Fitting an antibody Fv to a charged surface of a GGDEF domain

How can one binder suit a surface where an aromatic ring, basic side chains and an acidic patch lie close together? Each calls for different chemistry, and covering a charge without pairing it costs energy. That is the problem posed by this site on a GGDEF domain-containing protein from Pectobacterium aroidearum. All structures and binding effects here are computed, not measured.

Target sequence: MAIIDIDLFKNINDQYGHLAGDAVLKELAVLMRMSLRQEDLVARLGGEEFIILLKDISYQTAMMTIERIRKAIEQHTLEYDRQTLHFTISAGIAAYRSDLASVEDWIQLADANLYAAKRQGRNCVK

Starting Fv: VH: EVQLVQSGAEVKKPGSSVKVSCKASGYKVAEYALHWVRQAPGQSLEWIGYISPSQDRIDYNQKFKNRATLTVDNPTNTAYMELSSLRSEDTAFYYCVNHINLPDYWGQGTLVTVSS VL: DIQLTQSPSTLSASVGDRVTITCRASESISEGRLNFLTWFQQKPGKAPKLLMYAASNRASGVPSRFSGSGSGTEFTLTISSLQPDDFATYYCQQDIDDRLSFGQGTKVEVK

Numbering runs sequentially along each chain, not by an antibody scheme. The site centers on a target helix bearing Tyr115, Lys118, Arg119 and Gln120, followed by a loop with Gly121 and Arg122. The target's Asp5, Glu48 and Glu49 form the acidic patch. Each design is built on and compared with the current lead, initially the starting Fv.

What does light-chain Tyr53→Val do? The design underperforms in silico and is dropped. This framework tyrosine rests against the target's Tyr115, and with valine no reliable pose emerges. A short, branched side chain probably cannot replace the ring's reach and surface.

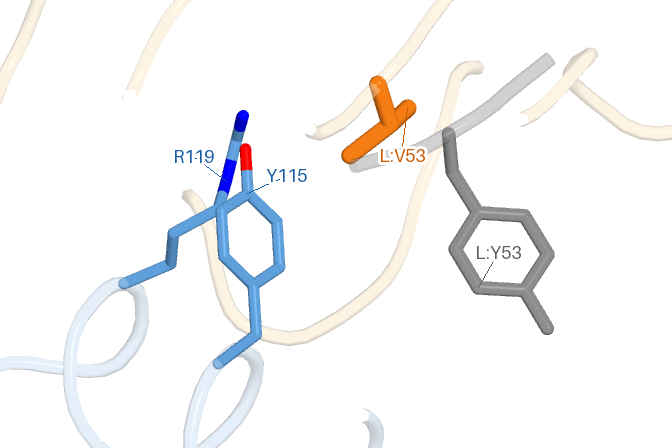
Light-chain Tyr53→Val with target Tyr115 and Arg119; close-ups show the old side chain in gray, the new in orange and target residues in blue. In every panel, a dashed line is a polar contact in that particular model; the text follows the consensus of the predictions, so the two can differ.

How does light-chain Phe36→Ala fare in CDR-L1? It is a far poorer predicted binder. The phenylalanine lies against the target's Tyr115, Lys118 and Arg119, whose long side chains offer nonpolar surface despite their charged tips. Alanine gives no trustworthy pose, plausibly because it leaves a gap at the heart of the interface.

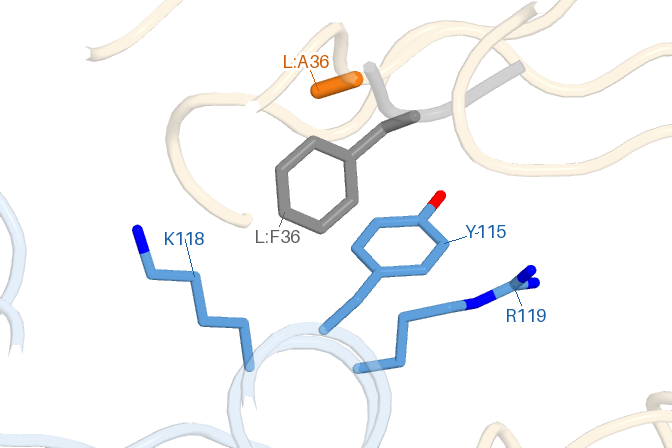
Light-chain Phe36→Ala with target Tyr115, Lys118 and Arg119.

What follows from light-chain Gly32→Tyr, in the same loop? The result is greatly inferior by the score. Glycine only grazes the target's Asp5, Glu48 and Glu49, yet with tyrosine the complex cannot be placed with confidence. The ring may crowd the patch, or the loop may need glycine's backbone freedom.

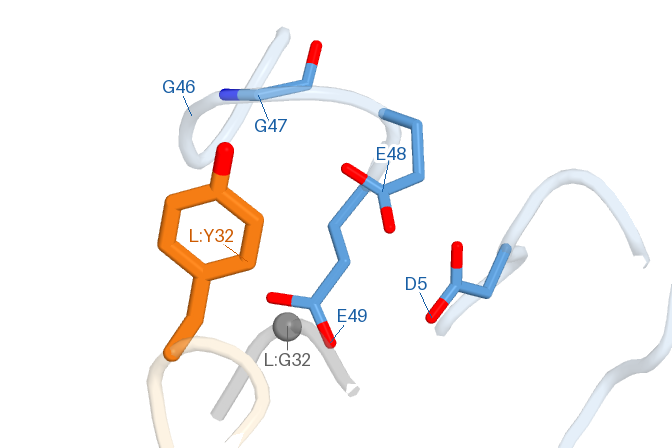
Light-chain Gly32→Tyr with target Asp5, Glu48 and Glu49.

What happens when heavy-chain His99→Ile joins light-chain Asn57→Tyr and Asp98→Leu? The design outperforms in silico and becomes the current lead. Heavy-chain Ile99 gives up histidine's hydrogen bond to the target's Arg119 but keeps the packing there and the backbone bond to Gln120. The light-chain positions go from glancing contact to packing, Tyr57 on the target's Gln108 and Leu98 on its Arg119 and Gly121. Added nonpolar contact may explain the gain, though no single substitution can be credited.

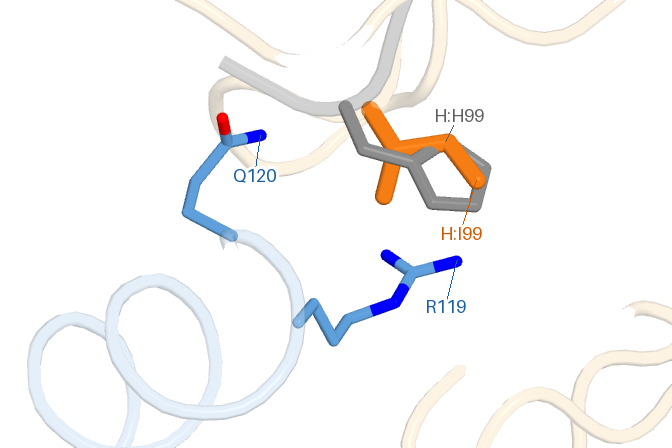
Heavy-chain His99→Ile with target Arg119 and Gln120.

What is the effect of light-chain Glu31→Pro? This is expected to be a much weaker binder. Although close to the target's Asp5 and Asp7, the glutamate forms salt bridges with its Lys118 and Arg122 and a hydrogen bond to its Leu8 backbone. Proline yields no dependable pose; it lacks the charge and may also distort CDR-L1.

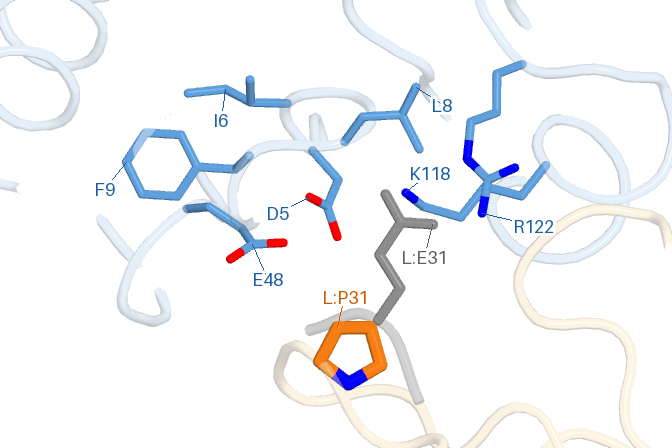
Light-chain Glu31→Pro with target Asp5, Leu8, Lys118 and Arg122.

How does heavy-chain Ala33→Met compare? It is a better predicted binder and is carried forward. This CDR-H1 position keeps its backbone hydrogen bond to the target's Gln120, and the longer side chain now packs against that residue too. Flexible methionine seems to add contact without disturbing the existing bond.

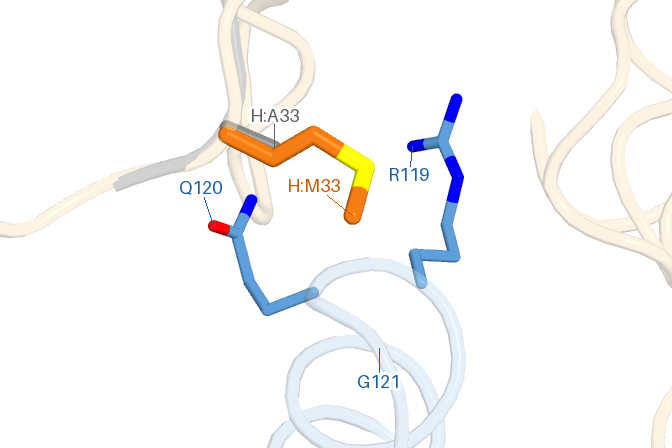
Heavy-chain Ala33→Met with target Arg119, Gln120 and Gly121.

What comes of heavy-chain Pro103→Leu in CDR-H3? The design is about level by the score, so the current lead stays. Neither residue touches the target consistently. Nearby, heavy-chain Leu102 gains packing on the target's Ala112 and Tyr115, while heavy-chain Asn101 loses it on Ala116, changes that may cancel.

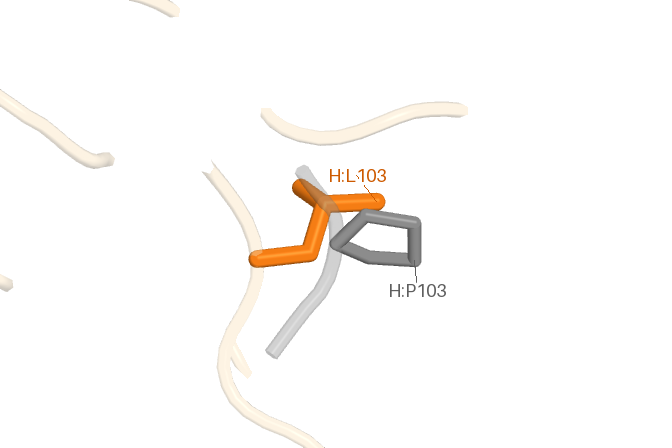
Heavy-chain Pro103→Leu, with no target residue close enough to be drawn.

How do light-chain Glu31→Asp, Gly32→Asp and Leu98→Thr perform together? They underperform in silico and are discarded. Light-chain Asp31 keeps both salt bridges but loses the bond to the target's Leu8. Light-chain Asp32 loses glycine's backbone bond to the target's Glu48 and brings negative charge against the acidic patch, while light-chain Thr98 only brushes the surface that leucine covered. Repulsion and lost contact could both contribute.

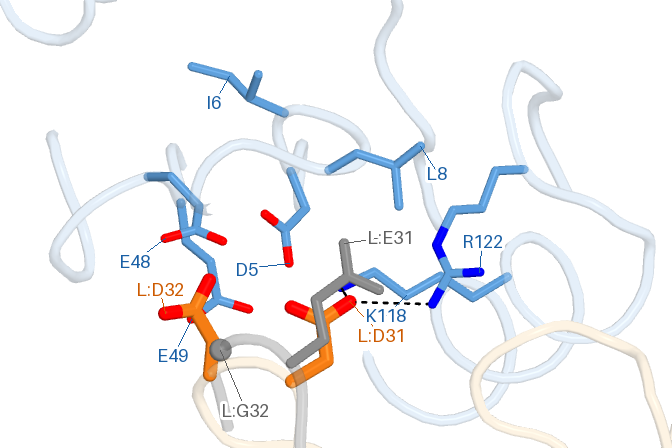
Light-chain Glu31→Asp and Gly32→Asp with target Asp5, Glu48, Glu49, Lys118 and Arg122.

What about heavy-chain Gln55→Leu with Asp104→Asn? The pair gives a poorer predicted binder. In CDR-H2, leucine loses glutamine's packing on the target's Gly121 and its hydrogen bond to the Arg122 backbone. In CDR-H3, neutral asparagine loses the salt bridge to the target's Arg119. Either loss could account for the decline.

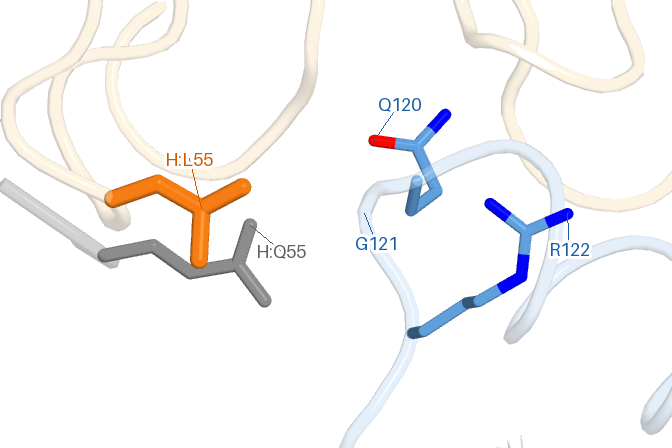
Heavy-chain Gln55→Leu with target Gln120, Gly121 and Arg122.

Where does heavy-chain Arg57→Ser, combined with light-chain Leu34→Ile and Phe36→Tyr, leave the design? It is inferior by the score. Serine loses arginine's hydrogen bond to the target's Gly121 backbone. Isoleucine adds the target's Lys118 to leucine's contacts with Leu114 and Tyr115, but tyrosine no longer packs on Arg119. Heavy-chain Gln55 and light-chain Glu31 also lose packing, so the cost may be spread across several positions.

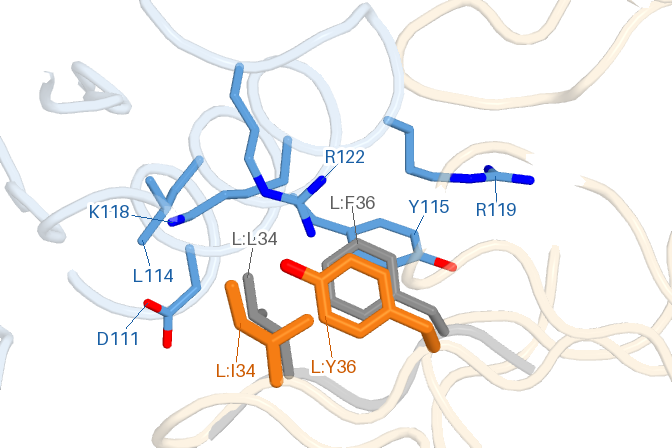
Light-chain Phe36→Tyr and Leu34→Ile with target Leu114, Tyr115, Lys118 and Arg119.

What does light-chain Glu31→Tyr bring? It underperforms by a wide margin in silico. Tyrosine still lies against the target's Lys118 and finds hydrogen bonds to the Ile6 and Phe9 backbone, but both salt bridges vanish. Taken with the proline and aspartate designs, this suggests that negative charge here is worth its proximity to the target's acids.

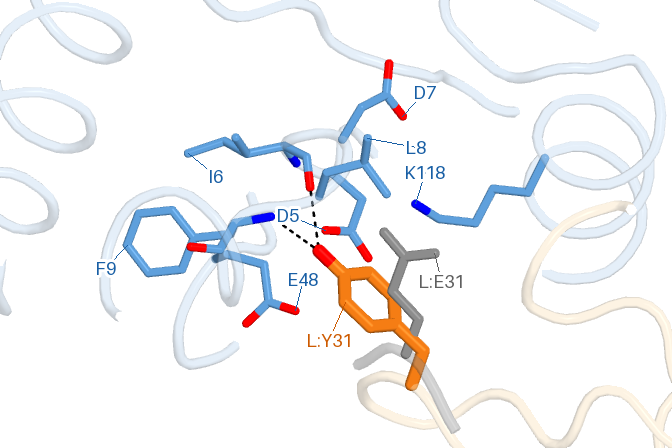
Light-chain Glu31→Tyr with target Ile6, Leu8, Phe9 and Lys118.

How does light-chain Ala54→Phe turn out in CDR-L2? A far weaker binder is expected. Alanine sits against the target's Tyr115 and hydrogen-bonds to it through the backbone. Phenylalanine extends the packing to the target's Asp111 and Ala112 but loses that bond, and light-chain Arg33 gains a backbone bond to Glu49. These contacts hardly explain so large a drop; the ring may disturb a snug fit.

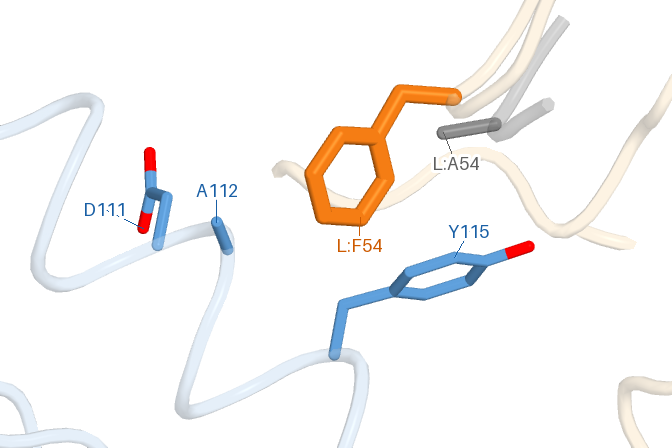
Light-chain Ala54→Phe with target Asp111, Ala112 and Tyr115.

What results from light-chain Arg33→Tyr? The design is a poorer predicted binder. Tyrosine preserves packing on the target's Glu49 but cannot replace arginine's salt bridges to Glu49 and Asp111, which suggests that this spot favors positive charge. Heavy-chain Gln55 and Asn101 lose packing as well.

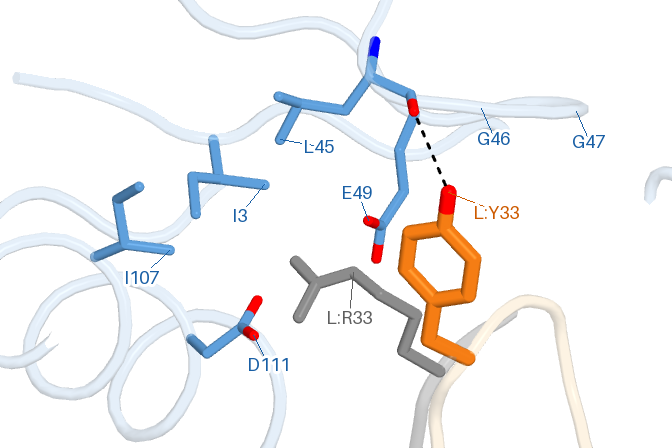
Light-chain Arg33→Tyr with target Leu45, Glu49 and Asp111.

How does heavy-chain Leu102→Gln fare alongside Pro103→Leu? This design is superior by the score and becomes the current lead. Heavy-chain Leu102 had no stable contact, whereas glutamine packs on the target's Ala112 and Tyr115, hydrogen-bonds to Asn113 and the Ala112 backbone, and bonds to Arg119 through its own backbone. Heavy-chain Leu103 only skims the target, and heavy-chain Asn101 loses its packing on Ala116. Since Pro103→Leu alone was neutral, glutamine probably drives the gain, though it may need its new neighbor.

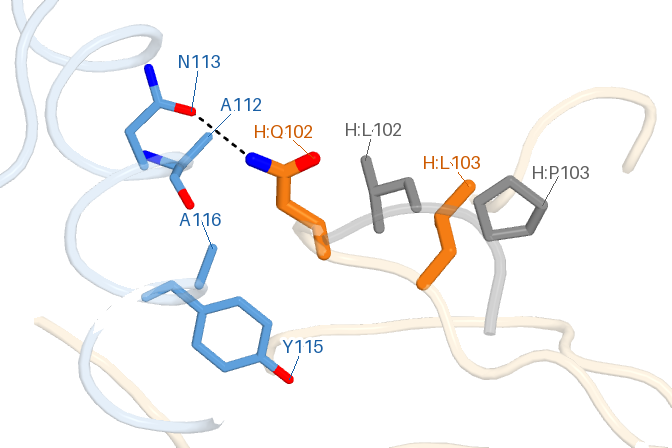
Heavy-chain Leu102→Gln and Pro103→Leu with target Ala112, Asn113, Tyr115 and Ala116.

What do heavy-chain Ser52→Gly and Ile99→Thr do together? The design performs about equally in silico and is not kept. Glycine gives up serine's faint contact with the target's Gln120. Threonine retains isoleucine's contacts and adds a hydrogen bond to that same residue, perhaps offset by heavy-chain Gln55 losing its bond to the target's Arg122.

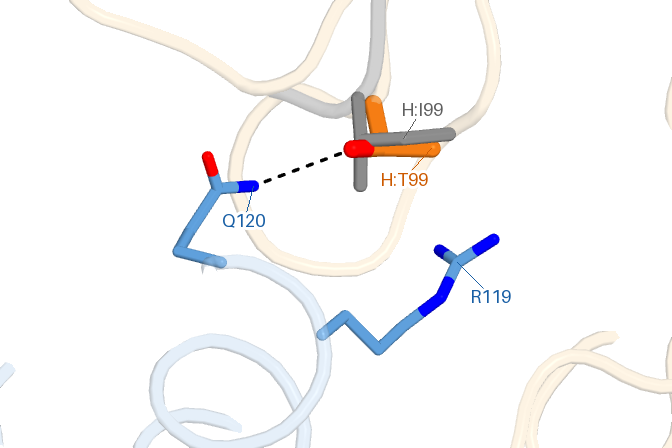
Heavy-chain Ile99→Thr with target Arg119 and Gln120.

And heavy-chain Ser52→Asn with Ser54→Val? The result is a comparable predicted binder, leaving the current lead in place. Asparagine gains a hydrogen bond to the target's Gln120 backbone, but heavy-chain Tyr32 stops packing on that residue, possibly an even trade. Neither serine nor valine at heavy-chain position 54 makes lasting contact.

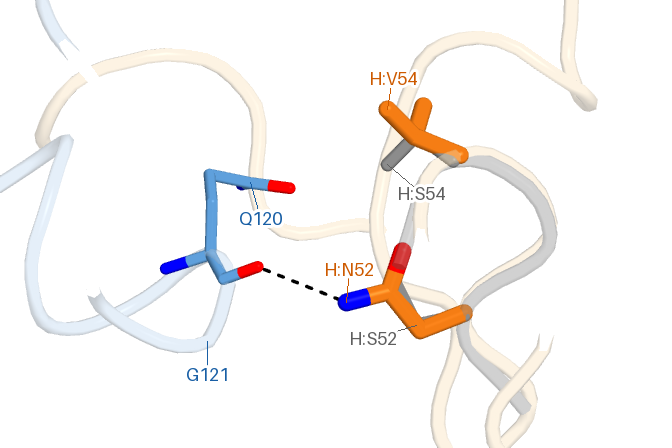
Heavy-chain Ser52→Asn and Ser54→Val with target Gln120 and Gly121.

The best design overall carries heavy-chain Ala33→Met, His99→Ile, Leu102→Gln and Pro103→Leu, with light-chain Asn57→Tyr and Asp98→Leu. It is expected to be a far stronger binder than the starting Fv, and its interface is modelled with confidence.

Final Fv: VH: EVQLVQSGAEVKKPGSSVKVSCKASGYKVAEYMLHWVRQAPGQSLEWIGYISPSQDRIDYNQKFKNRATLTVDNPTNTAYMELSSLRSEDTAFYYCVNIINQLDYWGQGTLVTVSS VL: DIQLTQSPSTLSASVGDRVTITCRASESISEGRLNFLTWFQQKPGKAPKLLMYAASYRASGVPSRFSGSGSGTEFTLTISSLQPDDFATYYCQQDIDLRLSFGQGTKVEVK

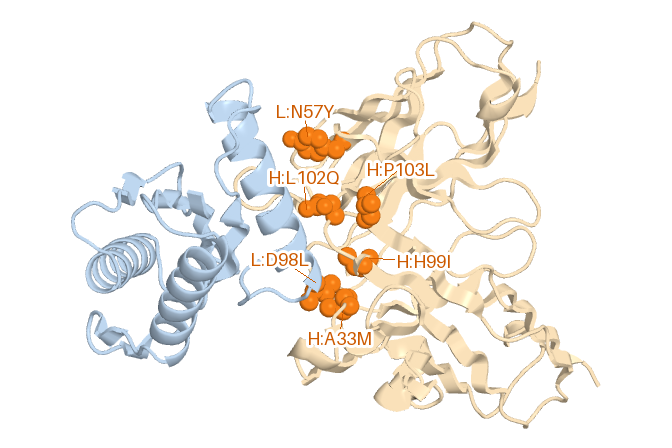
The whole final complex, with the target in pale blue, the binder in pale orange and side chains that differ from the start as orange spheres.

For this target, the predictions favor nonpolar cover around its Tyr115, supplied by aromatic light-chain Phe36 and Tyr53, aliphatic Leu34 and small Ala54. They also favor matched charges: light-chain Glu31 for the target's Lys118 and Arg122, light-chain Arg33 for its Glu49 and Asp111, and probably heavy-chain Asp104 and light-chain Asp95 for its Arg119.

Around that core, the preferred designs add packing through heavy-chain Met33 and, as a group, heavy-chain Ile99 with light-chain Tyr57 and Leu98. Hydrogen-bonding side chains appear to suit heavy-chain positions 55, 57 and 102, which reach the target's backbone. The predictions weigh against shrinking the light-chain aromatics, removing paired charges, putting a ring at light-chain position 32 or 54 and, less certainly, adding an acid beside the target's acidic patch.